# Side-chain replacements in a nanobody against a 2'-5' RNA ligase

The target is a 2'-5' RNA ligase from an uncultured Gammaproteobacteria bacterium: MNNTPKSFYVLYPKDKKIKDTLNAIKILSDNSQRTAAHITVRGPYSKKLTKSIVDAYSKDIANTSLHFSEVANFFDCGQNTVFFKCDDNEKLRKIWKKKGYKDFKPHITLYNGTDEVFAKKLFERLQQNFKSFDFKVDRLSFLESKSSDDMDFYRPKIETRLG

The starting binder is a nanobody (VHH): QVQLVETGGGLVQAGGSLRLSCATSGFDFERSLLGWYRQAPGKERELVASIVSEEYIIYADSVKGRFTISRDNAKNTISLEMNSLKPDDTAVYYCNIVPISNPRLRNWGQGTQVTVSS

Predicted complex (target, then binder):
């Protein structure tokens, strides 16, 4: 059992309507995972970034508008994952390093589970109803979890706002 | 006290129309995910339509172009206008509300039967 805390650095949207819309879509997409909609930009890693690095990244990314023009999946990689794909963005490239990824692939995960049939139906429904949107970044937020399954909308994660 | 009450179900001939209504109270209606689901005998409950936001409405593929979901914020009411009804639309229809800030407070109505005869 791995008890080492894991550190995530995530982006949340500034606009309340976009935040509520994305969270509603995520609620419709995944009954089993209850994290607020976010873009993971770094982690999960065991070590935290220094305050000076976090402050620099926060300044670089603050008020940046990220564009989302596509619903995508990882079905060809054998994962039942459905997500909104973030379009390329130069400022985000400077800070984005999600564990397990070689290429720049920022995204908002909507579903990641074991039900292949559900995932495919979900992808089709989202794709057919998709409208592109802008995600204006509020801040780089720090999340800390005691285990990999602590991601929850309203369940405790140690969350510290970063400046 | 949280309440959802569906009305407007009934028996209708194929090709006909019905309008379902769901009166809600005790919710943060404006910051909630609003939807209609249906469950036919022997099948799982399925999404029919959902108002995700003012600009983002989802329909099941089987009802697109025939059904329209709407909301009335002044009356805290969710409606489903159903046109060109088919026998395959026969089901119990449920309204659903999920407060976005606390999805654990999601709630279902008791359901209203829609029966479409051929």
């Amino acid at each position: 059992m791995n008890n080492t805390p894991k550190s995530f650095y995530v982006l949340y949207p500034k606009d309340k309507k976009i935040k509520d819309t994305l969270n509603a879509i995520k609620i419709l997409s995944d009954n089993s995972q209850r994290t607020a909609a976010h873009i993971t930009v770094r982690g999960p890693y065991s070590k935290k970034l220094t305050k000076s690095i976090v402050d620099a990244y926060s300044k670089d990314i603050a008020n940046t508008s990220l564009h989302f023009s596509e619903v995508a999946n990882f079905f060809d990689c054998g994962q039942n994952t459905v997500f909104f794909k973030c379009d390329d963005n130069e400022k985000l490239r400077k800070i984005w390093k999600k564990k397990g990824y070689k290429d720049f692939k920022p995204h908002i995960t909507l579903y990641n589970g074991t039900d292949e049939v559900f995932a495919k139906k979900l992808f089709e429904r989202l794709q057919q109803n998709f409208k592109s949107f802008d995600f204006k970044v509020d801040r780089l937020s720090f999340l800390e979890s005691k285990s990999s399954d602590d991601m929850d909308f309203y369940r405790p994660k140690i969350e510290t706002r970063l400046g | 006290q949280v309440q959802l009450v569906e009305t407007g179900g009934g028996l209708v001939q194929a090709g006909g129309s019905l309008r379902l209504s769901c009166a809600t109270s005790g919710f943060d209606f404006e910051r909630s995910l609003l939807g209609w689901y249906r469950q036919a005998p022997g099948k799982e409950r399925e999404l029919v339509a959902s108002i995700v936001s003012e600009e983002y409405i989802i329909y099941a593929d089987s009802v697109k172009g025939r059904f329209t979901i709407s909301r009335d914020n002044a009356k805290n009411t969710i409606s489903l206008e159903m046109n060109s009804l088919k026998p395959d639309d026969t089901a119990v229809y449920y309204c659903n509300i999920v407060p976005i800030s606390n999805p654990r407070l999601r709630n279902w109505g008791q359901g209203t039967q829609v029966t479409v005869s051929s």

The site is largely helical. The binder's CDR1 and CDR3 loops meet the target between Lys16 and Leu28, while CDR2 also reaches target Arg125, Asn129 and Lys131. Numbering runs sequentially along each chain and follows no antibody scheme. All structures and outcomes here are computational predictions about the interface, not measurements.

## 1. Tyr56 to Trp

With Tyr56 to Trp, the binder likely ranks above the starting design. In CDR2, the tyrosine rests against target Ile25 and Asn129 and hydrogen-bonds to the Asn129 backbone. Tryptophan keeps that bond and the Ile25 contact, and also reaches target Phe84, Phe130 and Phe133. Its larger ring probably fills this aromatic, water-avoiding patch more fully. Trp56 is carried forward.

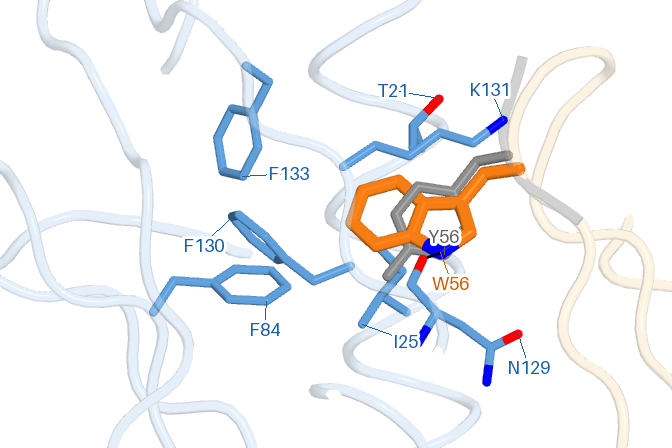
Tyr56 to Trp beside target Ile25, Phe84, Asn129, Phe130 and Phe133, with the old side chain gray, the new one orange and target residues blue. Only one of the repeated predictions is pictured each time, with dashes for its possible hydrogen bonds; the text follows the consensus of the predictions, so the two can differ.

## 2. Glu55 to Asp

If Glu55 changes to Asp, affinity for the target will probably increase. Both acids at this CDR2 position form a salt bridge with target Lys17 and a backbone hydrogen bond to Lys131. The difference appears next door, where binder Trp56 gains contact with Lys131. The shorter acid may let the loop settle closer while preserving the charge pairing. Asp55 is kept.

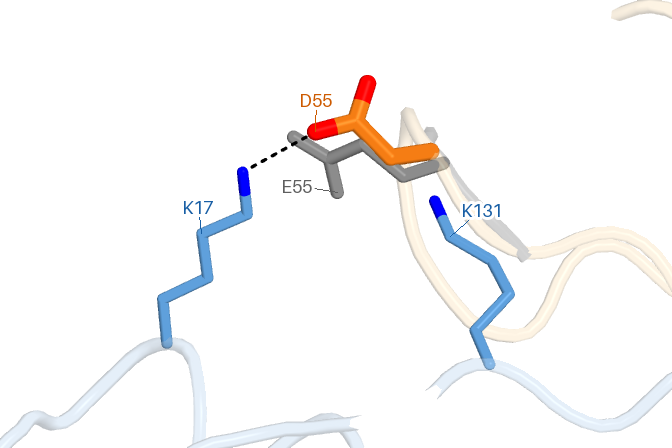
Glu55 to Asp, with target Lys17 and Lys131.

## 3. Ile58 to Phe

The Ile58 to Phe variant is predicted to bind more weakly than the best design so far. Isoleucine, in CDR2, lies against target Arg125 and Asn129. Phenylalanine trades Arg125 for Leu28 and Leu126, and binder Trp56 loses its hydrogen bond to the Asn129 backbone. The ring finds hydrophobic partners, but seemingly at its neighbor's expense. Ile58 stays.

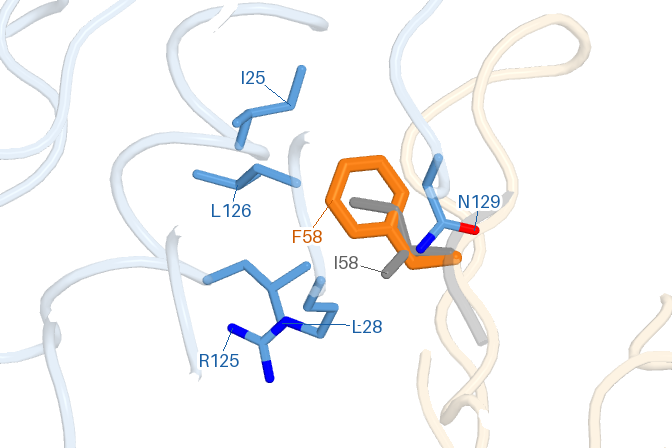
Ile58 to Phe among target Leu28, Arg125, Leu126 and Asn129.

## 4. Ser50 to Ile and Ser53 to Glu

Here Ser50 to Ile and Ser53 to Glu are examined together, and predicted binding is greatly diminished. These CDR2 serines touch target Leu28 and Thr21, respectively. The variant cannot be placed reliably on the target, so its contacts are unknown. Larger side chains may crowd the interface, but neither replacement can be blamed individually. Both are dropped.

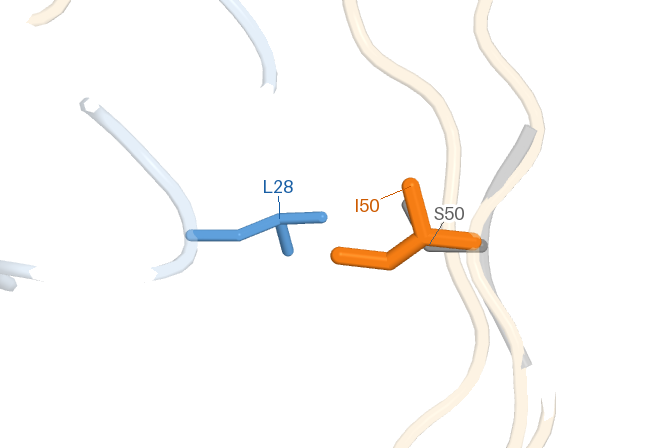
Ser50 to Ile near target Leu28, with the variant laid onto the earlier design's pose.

## 5. Val52 to Met and Asp55 to Glu

Assuming the binder acquires Val52 to Met and Asp55 to Glu, the complex is expected to be less stable. In CDR2, valine contacts target Thr21 and Ile25, whereas methionine reaches Asp20 and Ala24. Glu55 keeps the salt bridge to target Lys17 but loses the backbone bond to Lys131, and binder Trp56 loses its hydrogen bond. Since the pair undoes trial 2, methionine's own effect is unclear. Neither is kept.

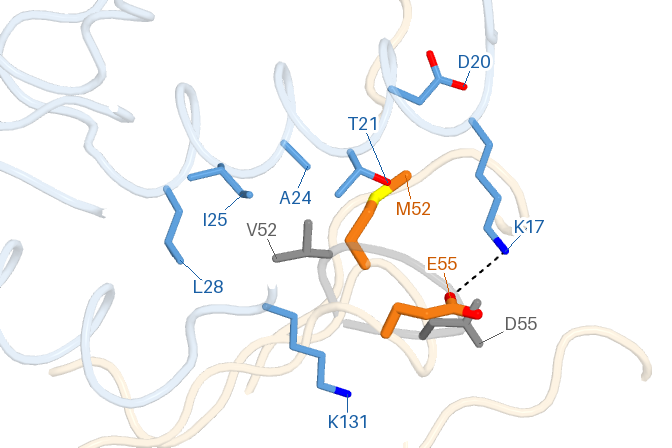
Val52 to Met and Asp55 to Glu, with target Lys17, Asp20, Thr21, Ala24, Ile25 and Lys131.

## 6. Ile100 to Asn

With Ile100 to Asn, the binder likely ranks far below the best design so far. This CDR3 isoleucine covers target Asp20 and Ala24, while asparagine only grazes Asp20. Binder Arg31 also loses its close fit against target Lys16, and a new hydrogen bond from binder Arg106 to the target Ile27 backbone does not compensate. A small polar group probably covers this helix face poorly. Ile100 stays.

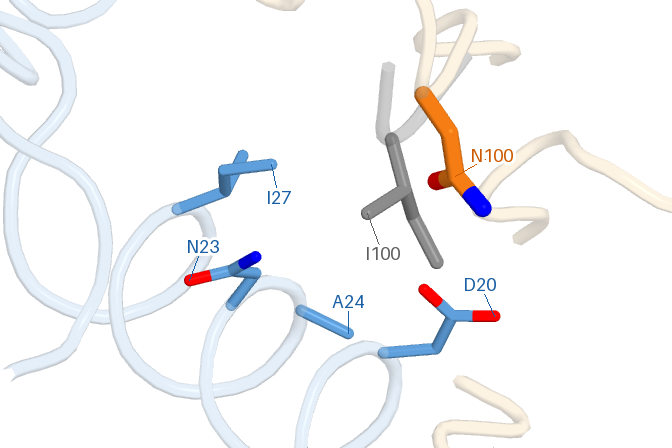
Ile100 to Asn beside target Asp20, Asn23, Ala24 and Ile27.

## 7. Ile100 to Tyr

In the event of Ile100 to Tyr, affinity will probably fall sharply. Tyrosine still touches target Asp20 and Ala24, but contacts shift elsewhere: binder Trp56 leaves target Phe84 and Phe133, and framework Leu47 leaves target Arg125. The bulky ring may tilt the binder, suggesting that this position needs the right shape as well as coverage. The replacement is dropped.

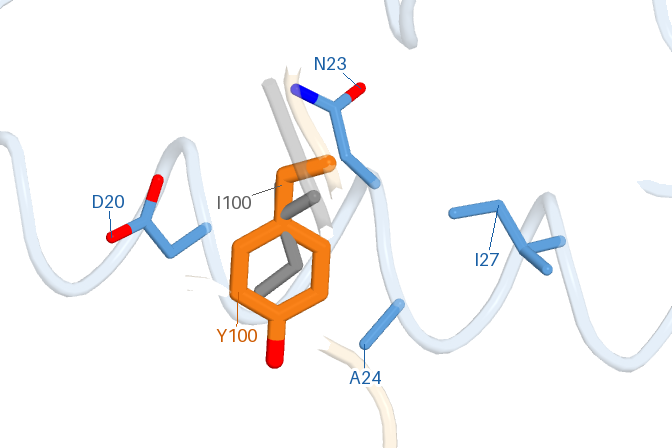
Ile100 to Tyr, with target Asp20, Asn23, Ala24 and Ile27.

## 8. Ile58 to Tyr

For the Ile58 to Tyr variant, modelled binding is weaker than that of the best design so far. Tyrosine retains target Arg125 but gives up Asn129. Binder Trp56 now leans on Asn129, yet loses its hydrogen bond there and its contact with target Lys131. As with phenylalanine, a ring at position 58 appears to unsettle the tryptophan. Isoleucine remains.

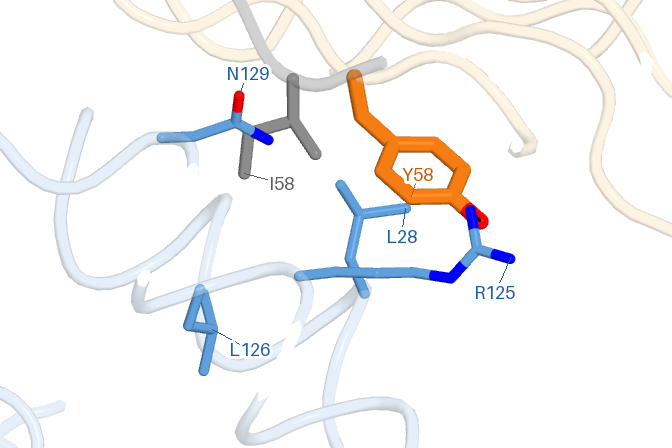
Ile58 to Tyr among target Leu28, Arg125, Leu126 and Asn129.

## 9. Arg31 to Tyr

This trial examines Arg31 to Tyr, which is predicted to diminish binding. The CDR1 arginine lies along target Lys16, despite their shared positive charge, and forms a salt bridge with Asp20. Tyrosine merely brushes Lys16 and cannot supply the bridge. The lost pairing and contact probably outweigh any relief from repulsion. Arg31 is retained.

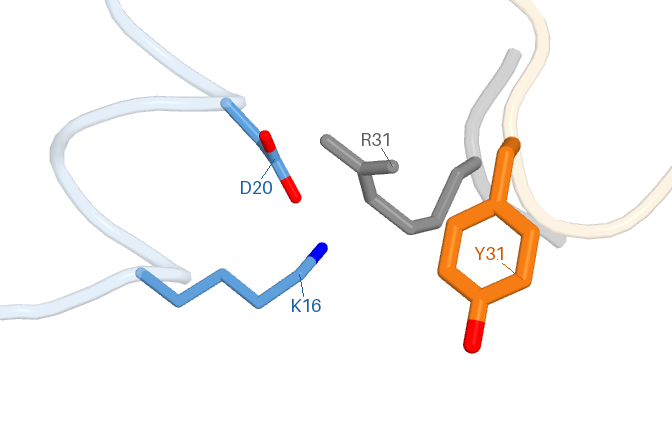
Arg31 to Tyr, with target Lys16 and Asp20.

## 10. Leu33 to Val

Should the binder acquire Leu33 to Val, the complex is expected to be less stable. Leucine, in CDR1, spans target Ala24, Ile27 and Leu28, but the shorter valine misses Leu28. Binder Trp56 also loses its hydrogen bond and its contact with target Lys131. Leucine's extra reach likely helps seat the binder on this hydrophobic surface, and it stays.

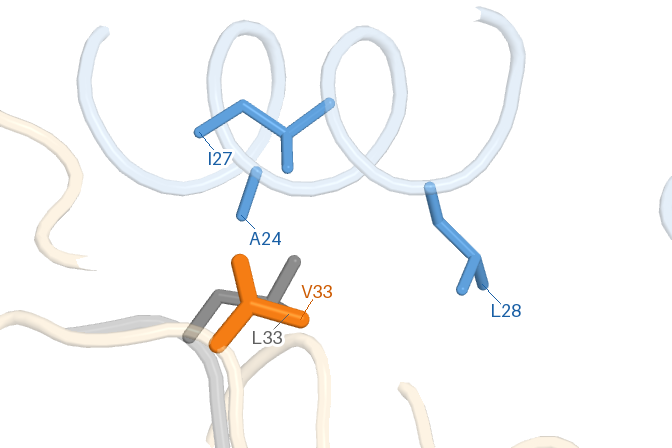
Leu33 to Val against target Ala24, Ile27 and Leu28.

## 11. Trp56 to Tyr and Ile58 to Lys

With Trp56 to Tyr and Ile58 to Lys, the binder likely ranks below the best design so far. It adopts a different pose. Position 56 leaves the aromatic patch to hydrogen-bond with target Asp115 and touch Val117, Phe118 and Lys121. Position 58 moves from target Arg125 and Asn129 to Leu28, Ser29 and Phe118. A smaller ring and a positive charge near Arg125 could each disfavor the original pose. Both are discarded.

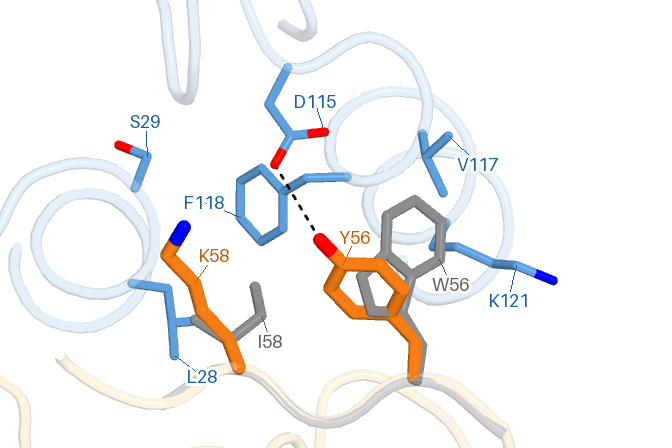
Trp56 to Tyr and Ile58 to Lys, with the old binder laid onto the new pose beside target Leu28, Ser29, Asp115, Val117, Phe118 and Lys121.

## 12. Trp56 to Tyr and Leu105 to Arg

Given Trp56 to Tyr and Leu105 to Arg, affinity will probably drop steeply. Tyrosine touches only target Ile25 and Asn129, losing the phenylalanines and the hydrogen bond. Binder Tyr59 and Lys64 also lose their hydrogen bonds to target Asn129 and Gln128, respectively. Position 105, in CDR3, has no lasting target contact as either residue. Trial 1 points toward the lost tryptophan, although an indirect effect of arginine remains possible. Neither is kept.

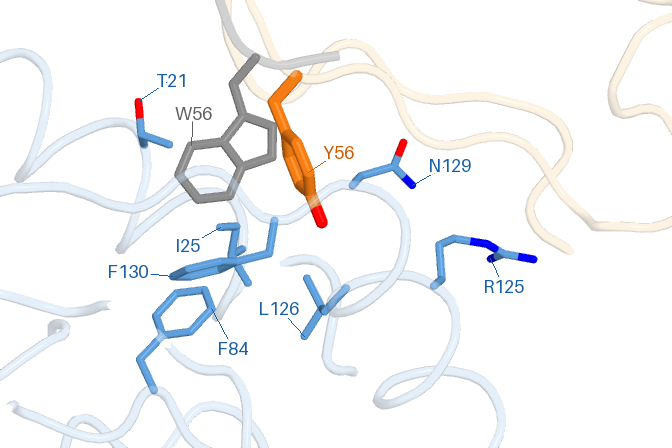
Trp56 to Tyr among target Thr21, Ile25, Phe84, Asn129 and Phe130.

## 13. Val52 to Ile and Trp56 to Tyr

The variant combining Val52 to Ile and Trp56 to Tyr is computed to bind far more weakly than the best design so far. Isoleucine keeps target Ile25 but loses Thr21, as does binder Ser53. Tyr56 again reaches only target Ile25 and Asn129. The vacated aromatic patch plausibly contributes, but isoleucine's share cannot be separated. Both are dropped.

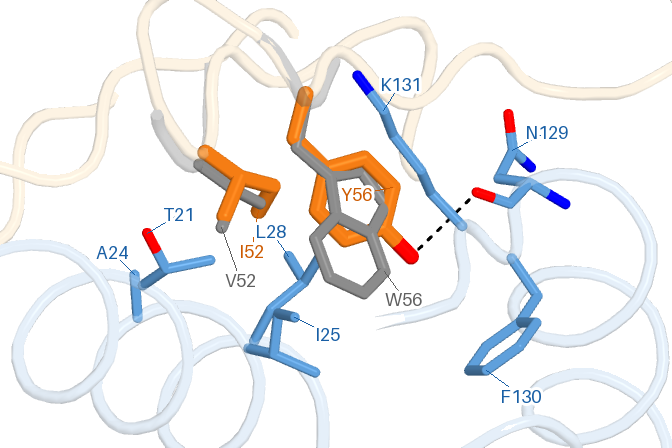
Val52 to Ile and Trp56 to Tyr, with target Thr21, Ile25, Asn129, Phe130 and Lys131.

## 14. Ser53 to Gln

Here Ser53 to Gln is examined, and modelled binding is reduced. Both residues touch target Thr21, so the contacts do not explain the result. Together with trial 4, it tentatively suggests that a long side chain is unhelpful here. Ser53 stays.

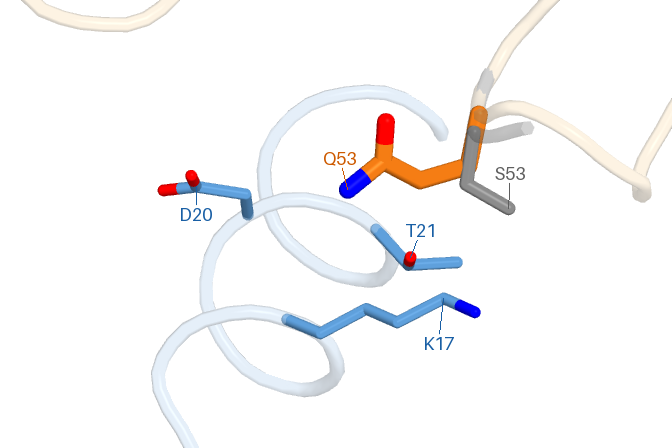
Ser53 to Gln near target Lys17, Asp20 and Thr21.

## 15. Ile58 to Asp

Assuming Ile58 changes to Asp, the predicted complex is much less stable. Aspartate still touches target Arg125, without forming a salt bridge, and hydrogen-bonds to Asn129. Meanwhile, binder Leu47, Val52 and Ser53 lose target Arg125, Ile25 and Thr21, respectively. Shielding a charge from water is costly, and the new bond probably cannot replace isoleucine's nonpolar fit. Ile58 is retained.

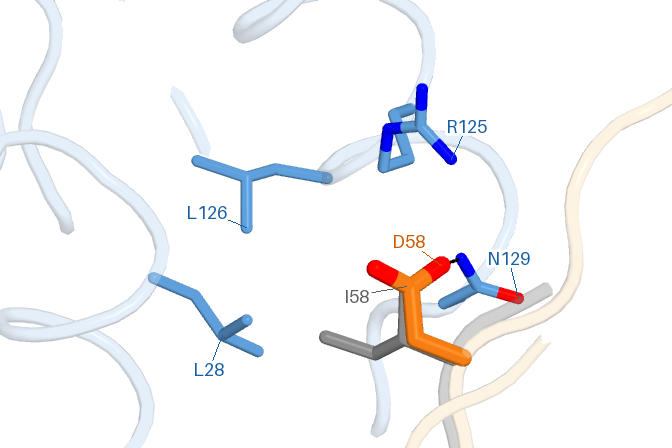
Ile58 to Asp among target Leu28, Arg125, Leu126 and Asn129.

## 16. Ile57 to Asn and Ile100 to Leu

With Ile57 to Asn and Ile100 to Leu, the binder likely ranks above the best design so far. Position 57, in CDR2, only skims target Asn129 as either residue. Leucine covers target Asp20 and Ala24 just as isoleucine does, while binder Val52 shifts from target Thr21 to Ala24. Leucine's different branching may fit better, or asparagine may suit a peripheral position, but these contacts do not settle the cause. Both are carried forward.

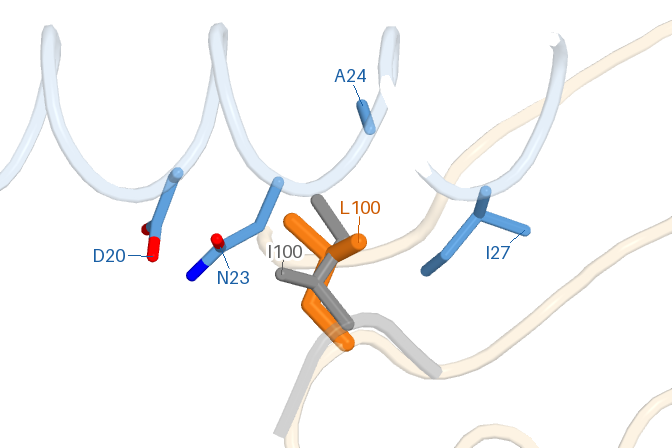
Ile100 to Leu beside target Asp20, Asn23, Ala24 and Ile27.

## The final design

The best design overall comes from trial 16: QVQLVETGGGLVQAGGSLRLSCATSGFDFERSLLGWYRQAPGKERELVASIVSEDWNIYADSVKGRFTISRDNAKNTISLEMNSLKPDDTAVYYCNIVPLSNPRLRNWGQGTQVTVSS

It carries Glu55 to Asp, Tyr56 to Trp, Ile57 to Asn and Ile100 to Leu. Its interface is modelled with confidence, and its predicted binding is far better than that of the starting design. In this final model, binder Glu54 supplies the salt bridge to target Lys17, while Asp55 keeps its backbone bond to Lys131.

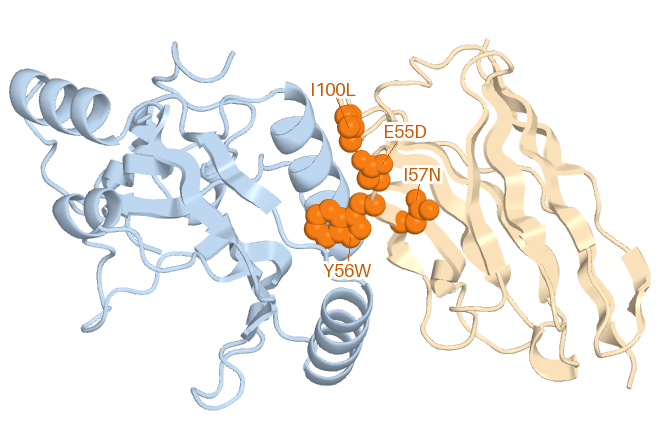
The whole final complex, with the target pale blue, the binder pale orange and the side chains that differ from the start as orange spheres.

## What this target wants from a binder

The predictions favor a large aromatic side chain at binder position 56, where tryptophan reaches target Ile25, Phe84, Phe130 and Phe133 and bonds to the Asn129 backbone. Several replacements elsewhere that weaken predicted binding also disturb this residue.

Around it, they favor medium-sized aliphatic side chains: Leu33 against target Ala24, Ile27 and Leu28; Ile58 against target Arg125 and Asn129; and leucine or isoleucine at 100 against target Asp20 and Ala24. Charge is favored where it has a partner, with binder Arg31 facing target Asp20 and the CDR2 acids near target Lys17, preferably with aspartate at 55.

The predictions disfavor rings at binder positions 58 and 100, aspartate at 58, asparagine at 100, a shorter side chain at 33 and glutamine at 53. Keeping Ser50 and Val52 is the cautious choice, although their replacements, like Asn57 and Leu100, are assessed only in pairs.